Side-chain swaps in a nanobody against a Bacteroidota DUF4177 domain-containing protein

The site on this DUF4177 domain-containing protein from Bacteroidota poses a problem of mixed chemistry. Basic and acidic side chains lie among aromatic and aliphatic ones, many of them on loops, so a binder has to cover nonpolar surface without burying charges unpaired.

Target sequence: MKKVIILAIALLVSFHSFSQTDTTKIEQYCEVIATPRLLSNKVTLEVNYGEEKSYWRDTRLKNDDGKLKKFNTIIDALNYMGKQGWAFVNAYPVKIGDIQIYHYGFRKLFSRSEVSDN

Starting nanobody (VHH): QVQLVETGGGLVQAGGSLRLSCVASGGTSSIYQMGWFRQAPGKERDFVAGIRIEIGLTYYQDSVKGRFTISRDNAKNTVYLQMNSLKPEDTAVYYCKAQLKDGSGGPGKDDVWGRGTLVTVSS

Predicted starting complex, target first:
């Protein structure tokens, strides 16, 4: 009787501890720039997470072999972002000289342990 | 094809300022981003600052944030590094780097370097 009660309390404490795992989520945003390829219908993406960078990097989305990732359509690119856990927020064109380049805003929920302070 | 020439290096006292220039030529429309690296004696070449040519996004190594400003003049195909509040540890040869838009060649194949310009900061 006492050993069964002690075991049940330990299980309840264990379940309580698991249920009290930090579930705090922090909303993060990224900006995606979609660039159509000049000689094809394909699209490439750049992803900017908004935090200051402290090292040289190419923000263009790449395959595992290091080559630019290409999408057949804008919708294919948006679906890719969705598969990565990003939710679409807004899209808008930005004029740079004579060229319009579409920007796409995305958001995603992260745990505090996943978010860098710097 | 693309060539980079750095100018503006020299000797300056600690706390002083210097402006480096990097002029790009030979197919500059193919440039995705440019930046500055530096190499102190006995050290490896380290990143300093970068700029996305088309959108103007800038980024910096932590040790230079607030002191250095990278900027561009696309009409002159030139990128600048304004260096303020200089410290003796900023002494190095400063190199301009350009990365080309065509990412098909993989790492390192799209990079172009200048010859470098010496910056010496005396205490």

Numbering runs sequentially along each chain and follows no antibody scheme. All structures, and all verdicts on binding, are computed rather than measured.

In the starting model, binder Gln33, Phe37, Phe47, Tyr59, Lys97 and Gln99 gather around target Trp56. Binder Tyr32 and Arg52 engage target Glu46, and the CDR3 backbone hydrogen-bonds to target Arg60.

1. Tyr32Gly + Tyr59Phe is predicted to underperform the starting design by a wide margin. Binder Tyr32, in CDR1, hydrogen-bonds to target Glu46 and rests against target Arg60, while binder Tyr59, in CDR2, lies on target Tyr55 and Trp56. Glycine removes a whole side chain and phenylalanine only a hydroxyl, so the former may matter more. However, the mutant cannot be placed reliably on the target, and its contacts are unknown.

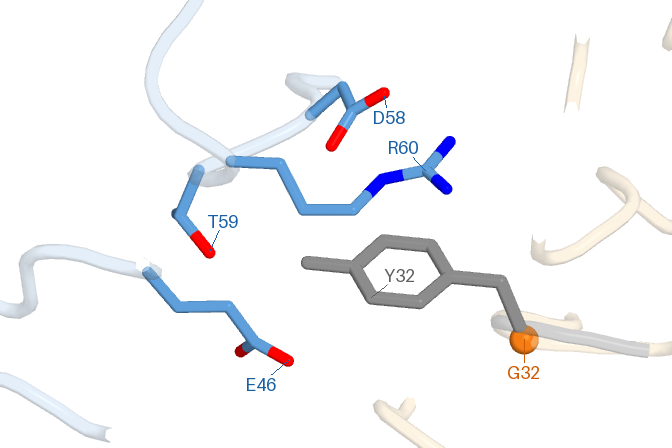
Tyr32Gly near target Glu46, Asp58 and Arg60, with the old side chain gray, the new one orange and target residues blue. Throughout, dashed lines are the polar contacts of just the one model drawn; the discussion ignores those that don't recur across predictions.

2. Gln33Arg + Asp102Glu versus the starting design is about a tie in predicted binding. In CDR1, Arg33 stays against target Trp56 and hydrogen-bonds to its backbone, whereas glutamine bonds to that of target Arg57. In CDR3, Glu102 forms salt bridges with target Arg37 and Lys70, where the shorter aspartate has no stable partner. Lost packing, of binder Phe47 on target Ser54 and binder Gln99 on target Asp58, may offset these gains. The starting design is retained.

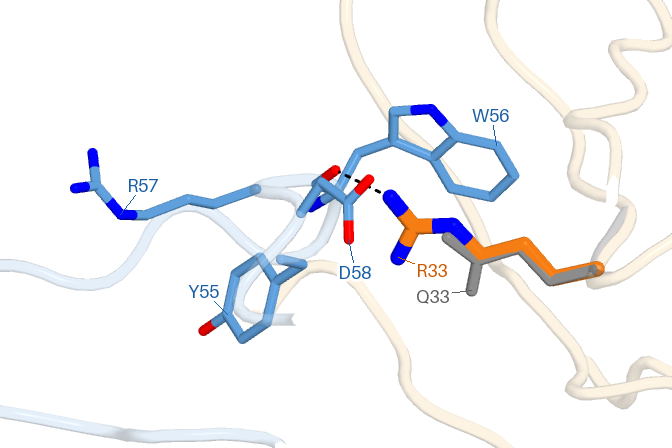
Gln33Arg beside target Tyr55, Trp56, Arg57 and Asp58.

3. As a result of Arg52Glu + Ile55Glu, much predicted affinity is lost. In CDR2, Arg52 pairs with target Glu46 and Ile55 grazes target Ile96. The mutant has no dependable bound model. Acids facing a carboxylate and a hydrophobic side chain are both plausible causes.

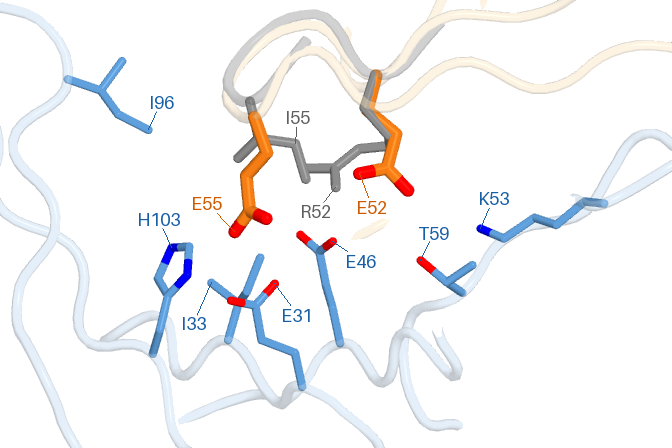
Arg52Glu + Ile55Glu with target residues including Ile33, Glu46 and Ile96.

4. Arg52Tyr + Lys97Phe is computed to fall far short of the starting design. Aromatic rings replace the binder arginine that pairs with target Glu46 and the CDR3 lysine that lies against target Trp56. No reliable pose emerges. The missing charge near target Glu46 could be responsible, as could a rigid ring fitting poorly in place of flexible lysine.

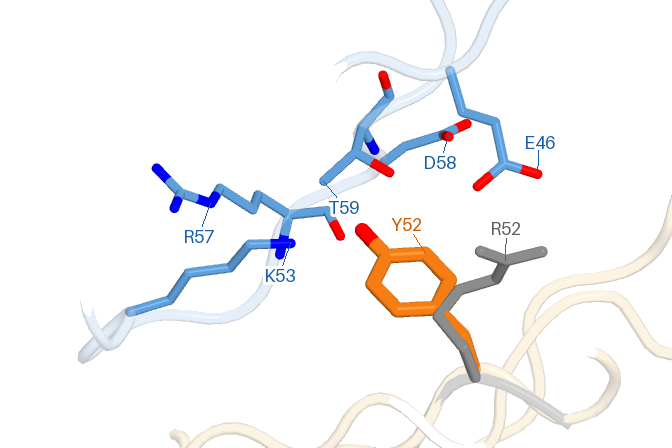
Arg52Tyr near target Glu46, Lys53, Arg57 and Thr59.

5. Ala98Val + Lys101Gln versus the starting design gives the predicted advantage to the mutant. Both swaps lie in CDR3. Val98 brushes target Trp56, where alanine makes no lasting contact. Binder Gln101 keeps the backbone hydrogen bond to target Arg60 and adds side-chain bonds to target Arg37 and Arg60, which should suit a neutral amide better than a lysine. As the pose shifts, binder Glu54 pairs with target Arg37, and binder Tyr32 meets target Asp58 but releases target Glu46. This mutant becomes the best design so far.

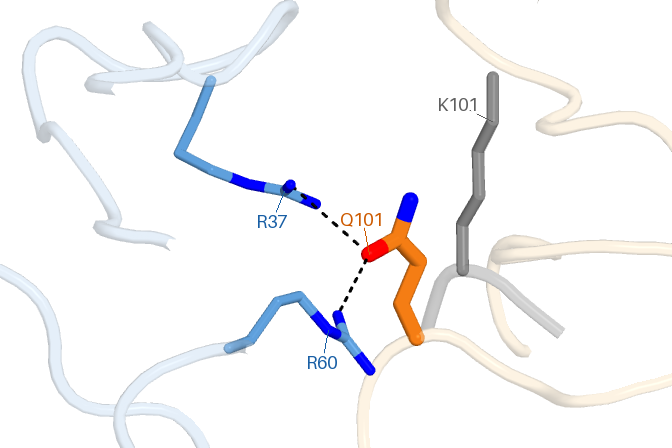
Lys101Gln with target Arg37 and Arg60.

6. With Gln33Arg + Glu54Gly, predicted affinity drops far below that of the best design so far. Binder Gln33 contacts target Trp56 and the backbone of target Arg57, and Glu54, in CDR2, holds the new salt bridge to target Arg37. The mutant finds no convincing placement. Since arginine at binder position 33 is tolerated in mutant 2, losing the acid or loosening CDR2 is the likelier cause, although the backgrounds differ.

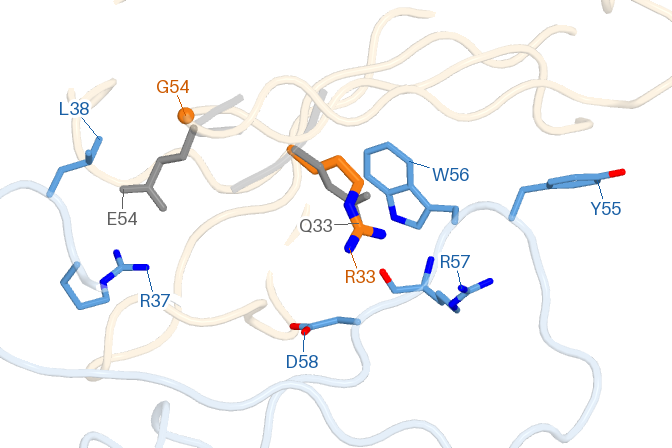
Gln33Arg + Glu54Gly with target Arg37, Leu38 and Tyr55 through Asp58.

7. Arg52Lys + Ser104Asp is predicted to outperform the best design so far. Binder Lys52 preserves the salt bridge to target Glu46 and adds hydrogen bonds to target Thr59 and the Arg57 backbone. In CDR3, where Ser104 has no regular partner, aspartate lies against target Leu39 and Ser40, hydrogen-bonds to the serine and pairs with target Lys70. The pose moves, restoring the bond from binder Tyr32 to target Glu46 and bringing binder Ile55 onto target Ile33 and Glu46, though binder Gln101 loses some hydrogen bonding. Each new side chain meets an opposite charge, so either may help, and both are carried forward.

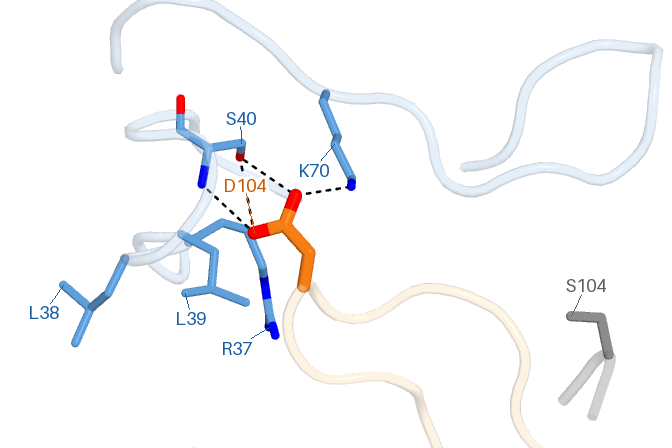
Ser104Asp beside target Leu39, Ser40 and Lys70.

8. Tyr32Leu + Lys52Leu + Val98Ala versus the best design so far leaves a large predicted advantage with the existing design. Leucines can supply neither the hydrogen bond nor the salt bridge to target Glu46, and alanine shortens a side chain that only skims target Trp56. No trustworthy pose results, perhaps because that target acid would be left unpaired against hydrocarbon.

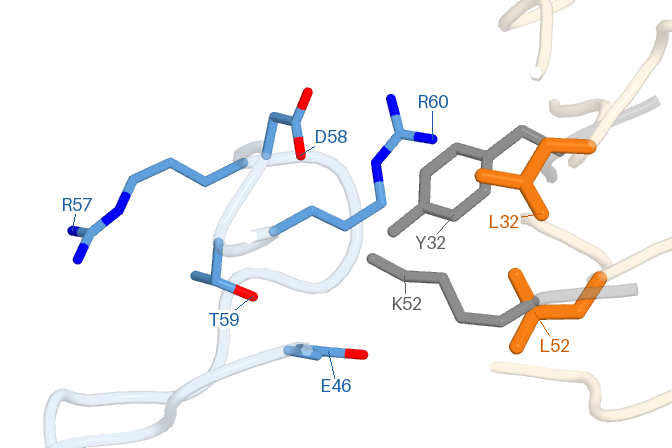
Tyr32Leu + Lys52Leu near target Glu46 and Arg57 through Arg60.

9. As a result of Tyr32Ser + Lys97Asp, affinity is expected to fall steeply. Serine is probably too short to reproduce the tyrosine's bond to target Glu46 or its packing on target Asp58 and Arg60. Aspartate lacks the long chain and positive charge that suit lysine to the ring of target Trp56. Both explanations are tentative, because the mutant's bound position is unresolved.

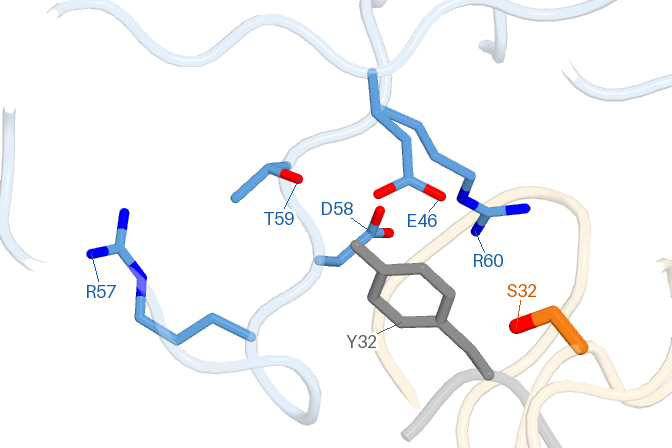
Tyr32Ser near target Glu46, Asp58 and Arg60.

10. Tyr32Phe + Gly105Asp greatly underperforms the best design so far in the prediction. Binder Phe32 still rests on target Asp58 and Arg60 but has no hydroxyl for target Glu46. In CDR3, the backbone bond from Gly105 to target Arg60 gives way to a glancing contact between aspartate and target Lys67. The pose shifts, and binder Lys52 loses its hydrogen bonds to target Arg57 and Thr59. Either swap could account for the decline.

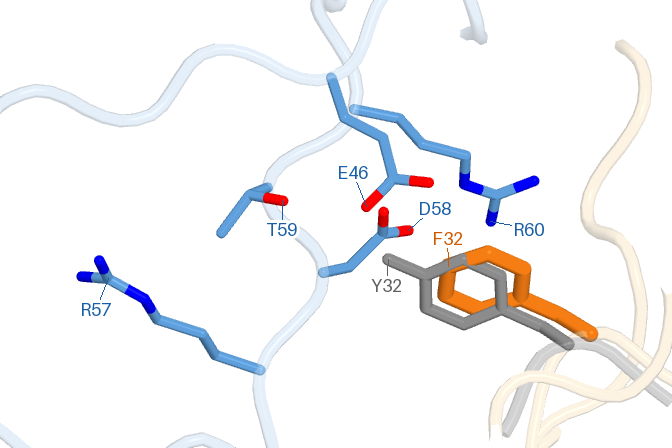
Tyr32Phe with target Glu46, Asp58 and Arg60.

11. Tyr32Lys + Tyr59Asp versus the best design so far strongly favors the existing design in computed binding. Lysine brings a positive charge to where binder Tyr32 leans on target Arg60, and aspartate removes the ring that covers target Tyr55 and Trp56. Repulsion and lost aromatic packing are reasonable suspects, though there is no reliable model to check them against.

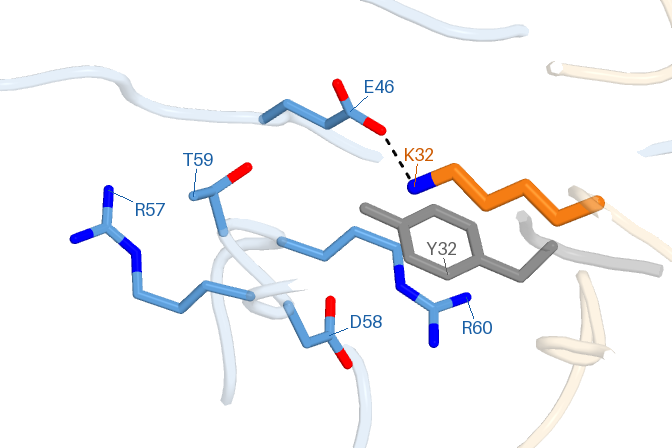
Tyr32Lys beside target Glu46, Asp58 and Arg60.

12. With Tyr32Asp + Gly105Leu, a great deal of predicted affinity is lost. Binder Asp32 trades the tyrosine's bond to target Glu46 for salt bridges to target Arg37 and Arg60, while binder Leu105 loses the glycine's backbone bond to target Arg60. In the shifted pose, binder Gln99 and Leu100 gain contact with target Arg60, but binder Ile55 leaves target Ile33 and Glu46, and binder Asp110 approaches the like-charged target Asp58. Replacing glycine may distort CDR3 enough to outweigh the new ion pairs.

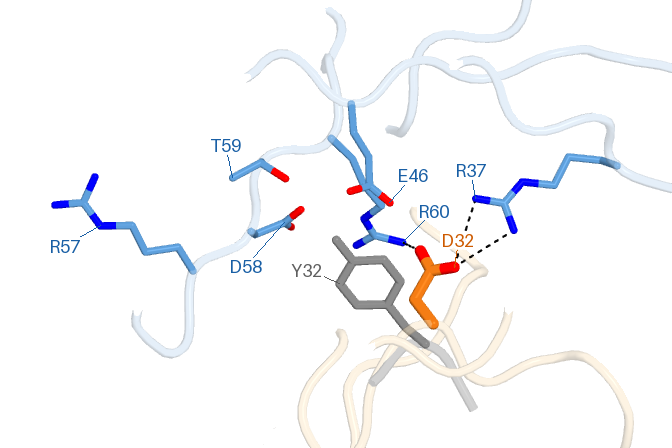
Tyr32Asp with target Arg37, Glu46 and Arg60.

13. Tyr32Glu + Gln33Arg + Leu57Gln is computed to outperform the best design so far. Binder Glu32 gives up the bond to target Glu46 and pairs with target Arg37 and Arg60. Binder Arg33 keeps the packing on target Trp56 and adds hydrogen bonds along the backbone of target Tyr55, Trp56 and Arg57, a role that suits its donor-rich guanidinium group. In CDR2, Gln57 settles against target Ile96, whereas leucine only grazes target Asn48. The pose adjusts, so that binder Gln99, Leu100 and Gln101 gain contacts with target Arg60, while binder Lys52 loses those with target Arg57 and Thr59. The three swaps are kept together, their separate contributions unknown.

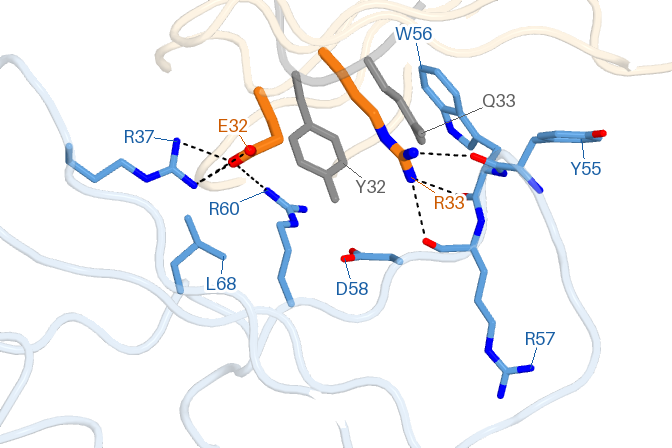
Tyr32Glu + Gln33Arg with target Arg37, Tyr55, Trp56, Arg57 and Arg60.

14. Arg33Lys + Leu100Gly + Asp102Arg versus the best design so far puts the mutant at a large predicted disadvantage. Binder Lys33 stays on target Trp56 but bonds only to the backbone of target Tyr55, while Gly100, in CDR3, retains the backbone bond to target Arg60. Binder Asp102 by now touches target Lys67, bonds to the backbone of target Leu68 and pairs with target Lys70, whereas arginine makes only a backbone bond to that leucine. Binder Asp110 also loses its salt bridge to target Lys62. A thinner polar network probably explains the result.

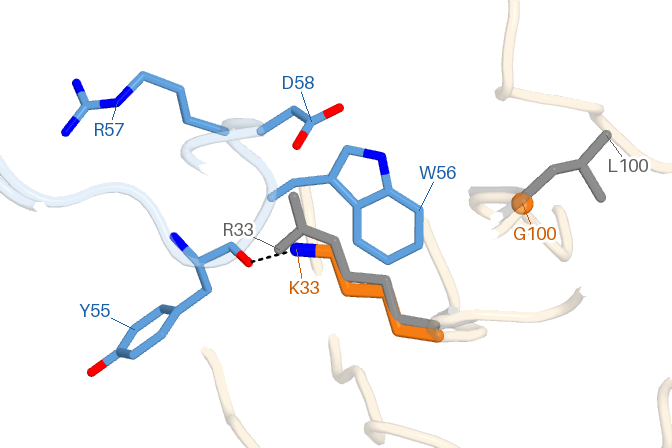
Arg33Lys + Leu100Gly with target Tyr55 through Asp58.

15. As a result of Arg33Gln + Asp102Arg, modelled affinity falls sharply. Binder Gln33 rests on target Trp56 without the arginine's bonds to the target backbone. Binder Arg102 holds none of the aspartate's contacts, possibly because target Lys67 and Lys70 repel it, and binder Asp111 loses its hydrogen bond to target Trp56. The two swaps cannot be judged apart, and neither is kept.

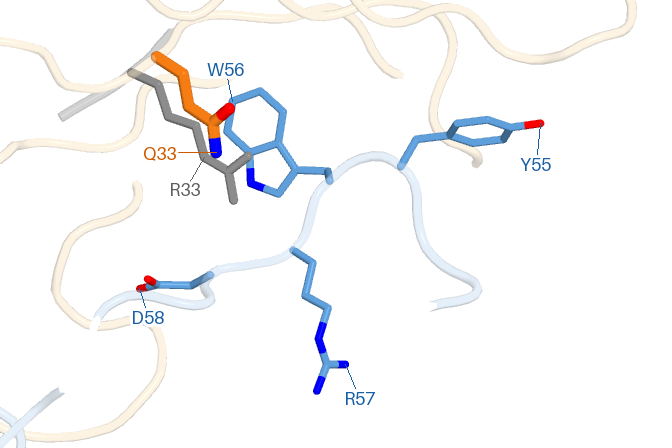
Arg33Gln beside target Tyr55, Trp56, Arg57 and Asp58.

The best design overall is mutant 13, which carries Tyr32Glu + Gln33Arg + Arg52Lys + Leu57Gln + Ala98Val + Lys101Gln + Ser104Asp. It is predicted to bind far better than the starting nanobody, and its interface is modelled with confidence.

Final sequence: QVQLVETGGGLVQAGGSLRLSCVASGGTSSIERMGWFRQAPGKERDFVAGIKIEIGQTYYQDSVKGRFTISRDNAKNTVYLQMNSLKPEDTAVYYCKVQLQDGDGGPGKDDVWGRGTLVTVSS

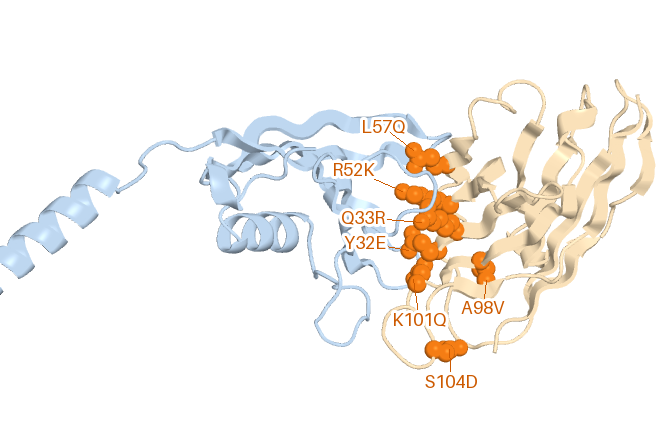
The whole final complex, with the target pale blue, the binder pale orange and side chains that differ from the start as orange spheres.

The predictions favor a binder that surrounds target Trp56 and matches the nearby charges individually. Binder Phe37, Phe47 and Lys97 supply aromatic or long side chains for that tryptophan, and binder Arg33 both touches it and bonds to the backbone of its loop. Binder Tyr59 covers target Tyr55, while binder Ile55 and Gln57 cover the target's Ile96, Ile99 and Ile101.

The favored charges are lysine or arginine at binder position 52 for target Glu46, and acids at binder positions 32, 54, 102 and 110 for the basic surface formed by target Arg37, Arg60, Lys62 and Lys70. Glutamate is the only replacement for binder Tyr32 found in an improved mutant, and it comes with other swaps. Aspartate makes the same salt bridges in a much poorer mutant, so those contacts alone do not ensure a gain. Binder Asp104 is retained, but its early contacts are not evident in the final interface.

The predictions also favor keeping the CDR3 backbone against target Arg60. They argue against losing the positive charge at binder position 52, removing binder Glu54, replacing binder Lys97 or Gly105, and putting arginine at binder position 102. Every mutant combines swaps, so each of these preferences remains an inference.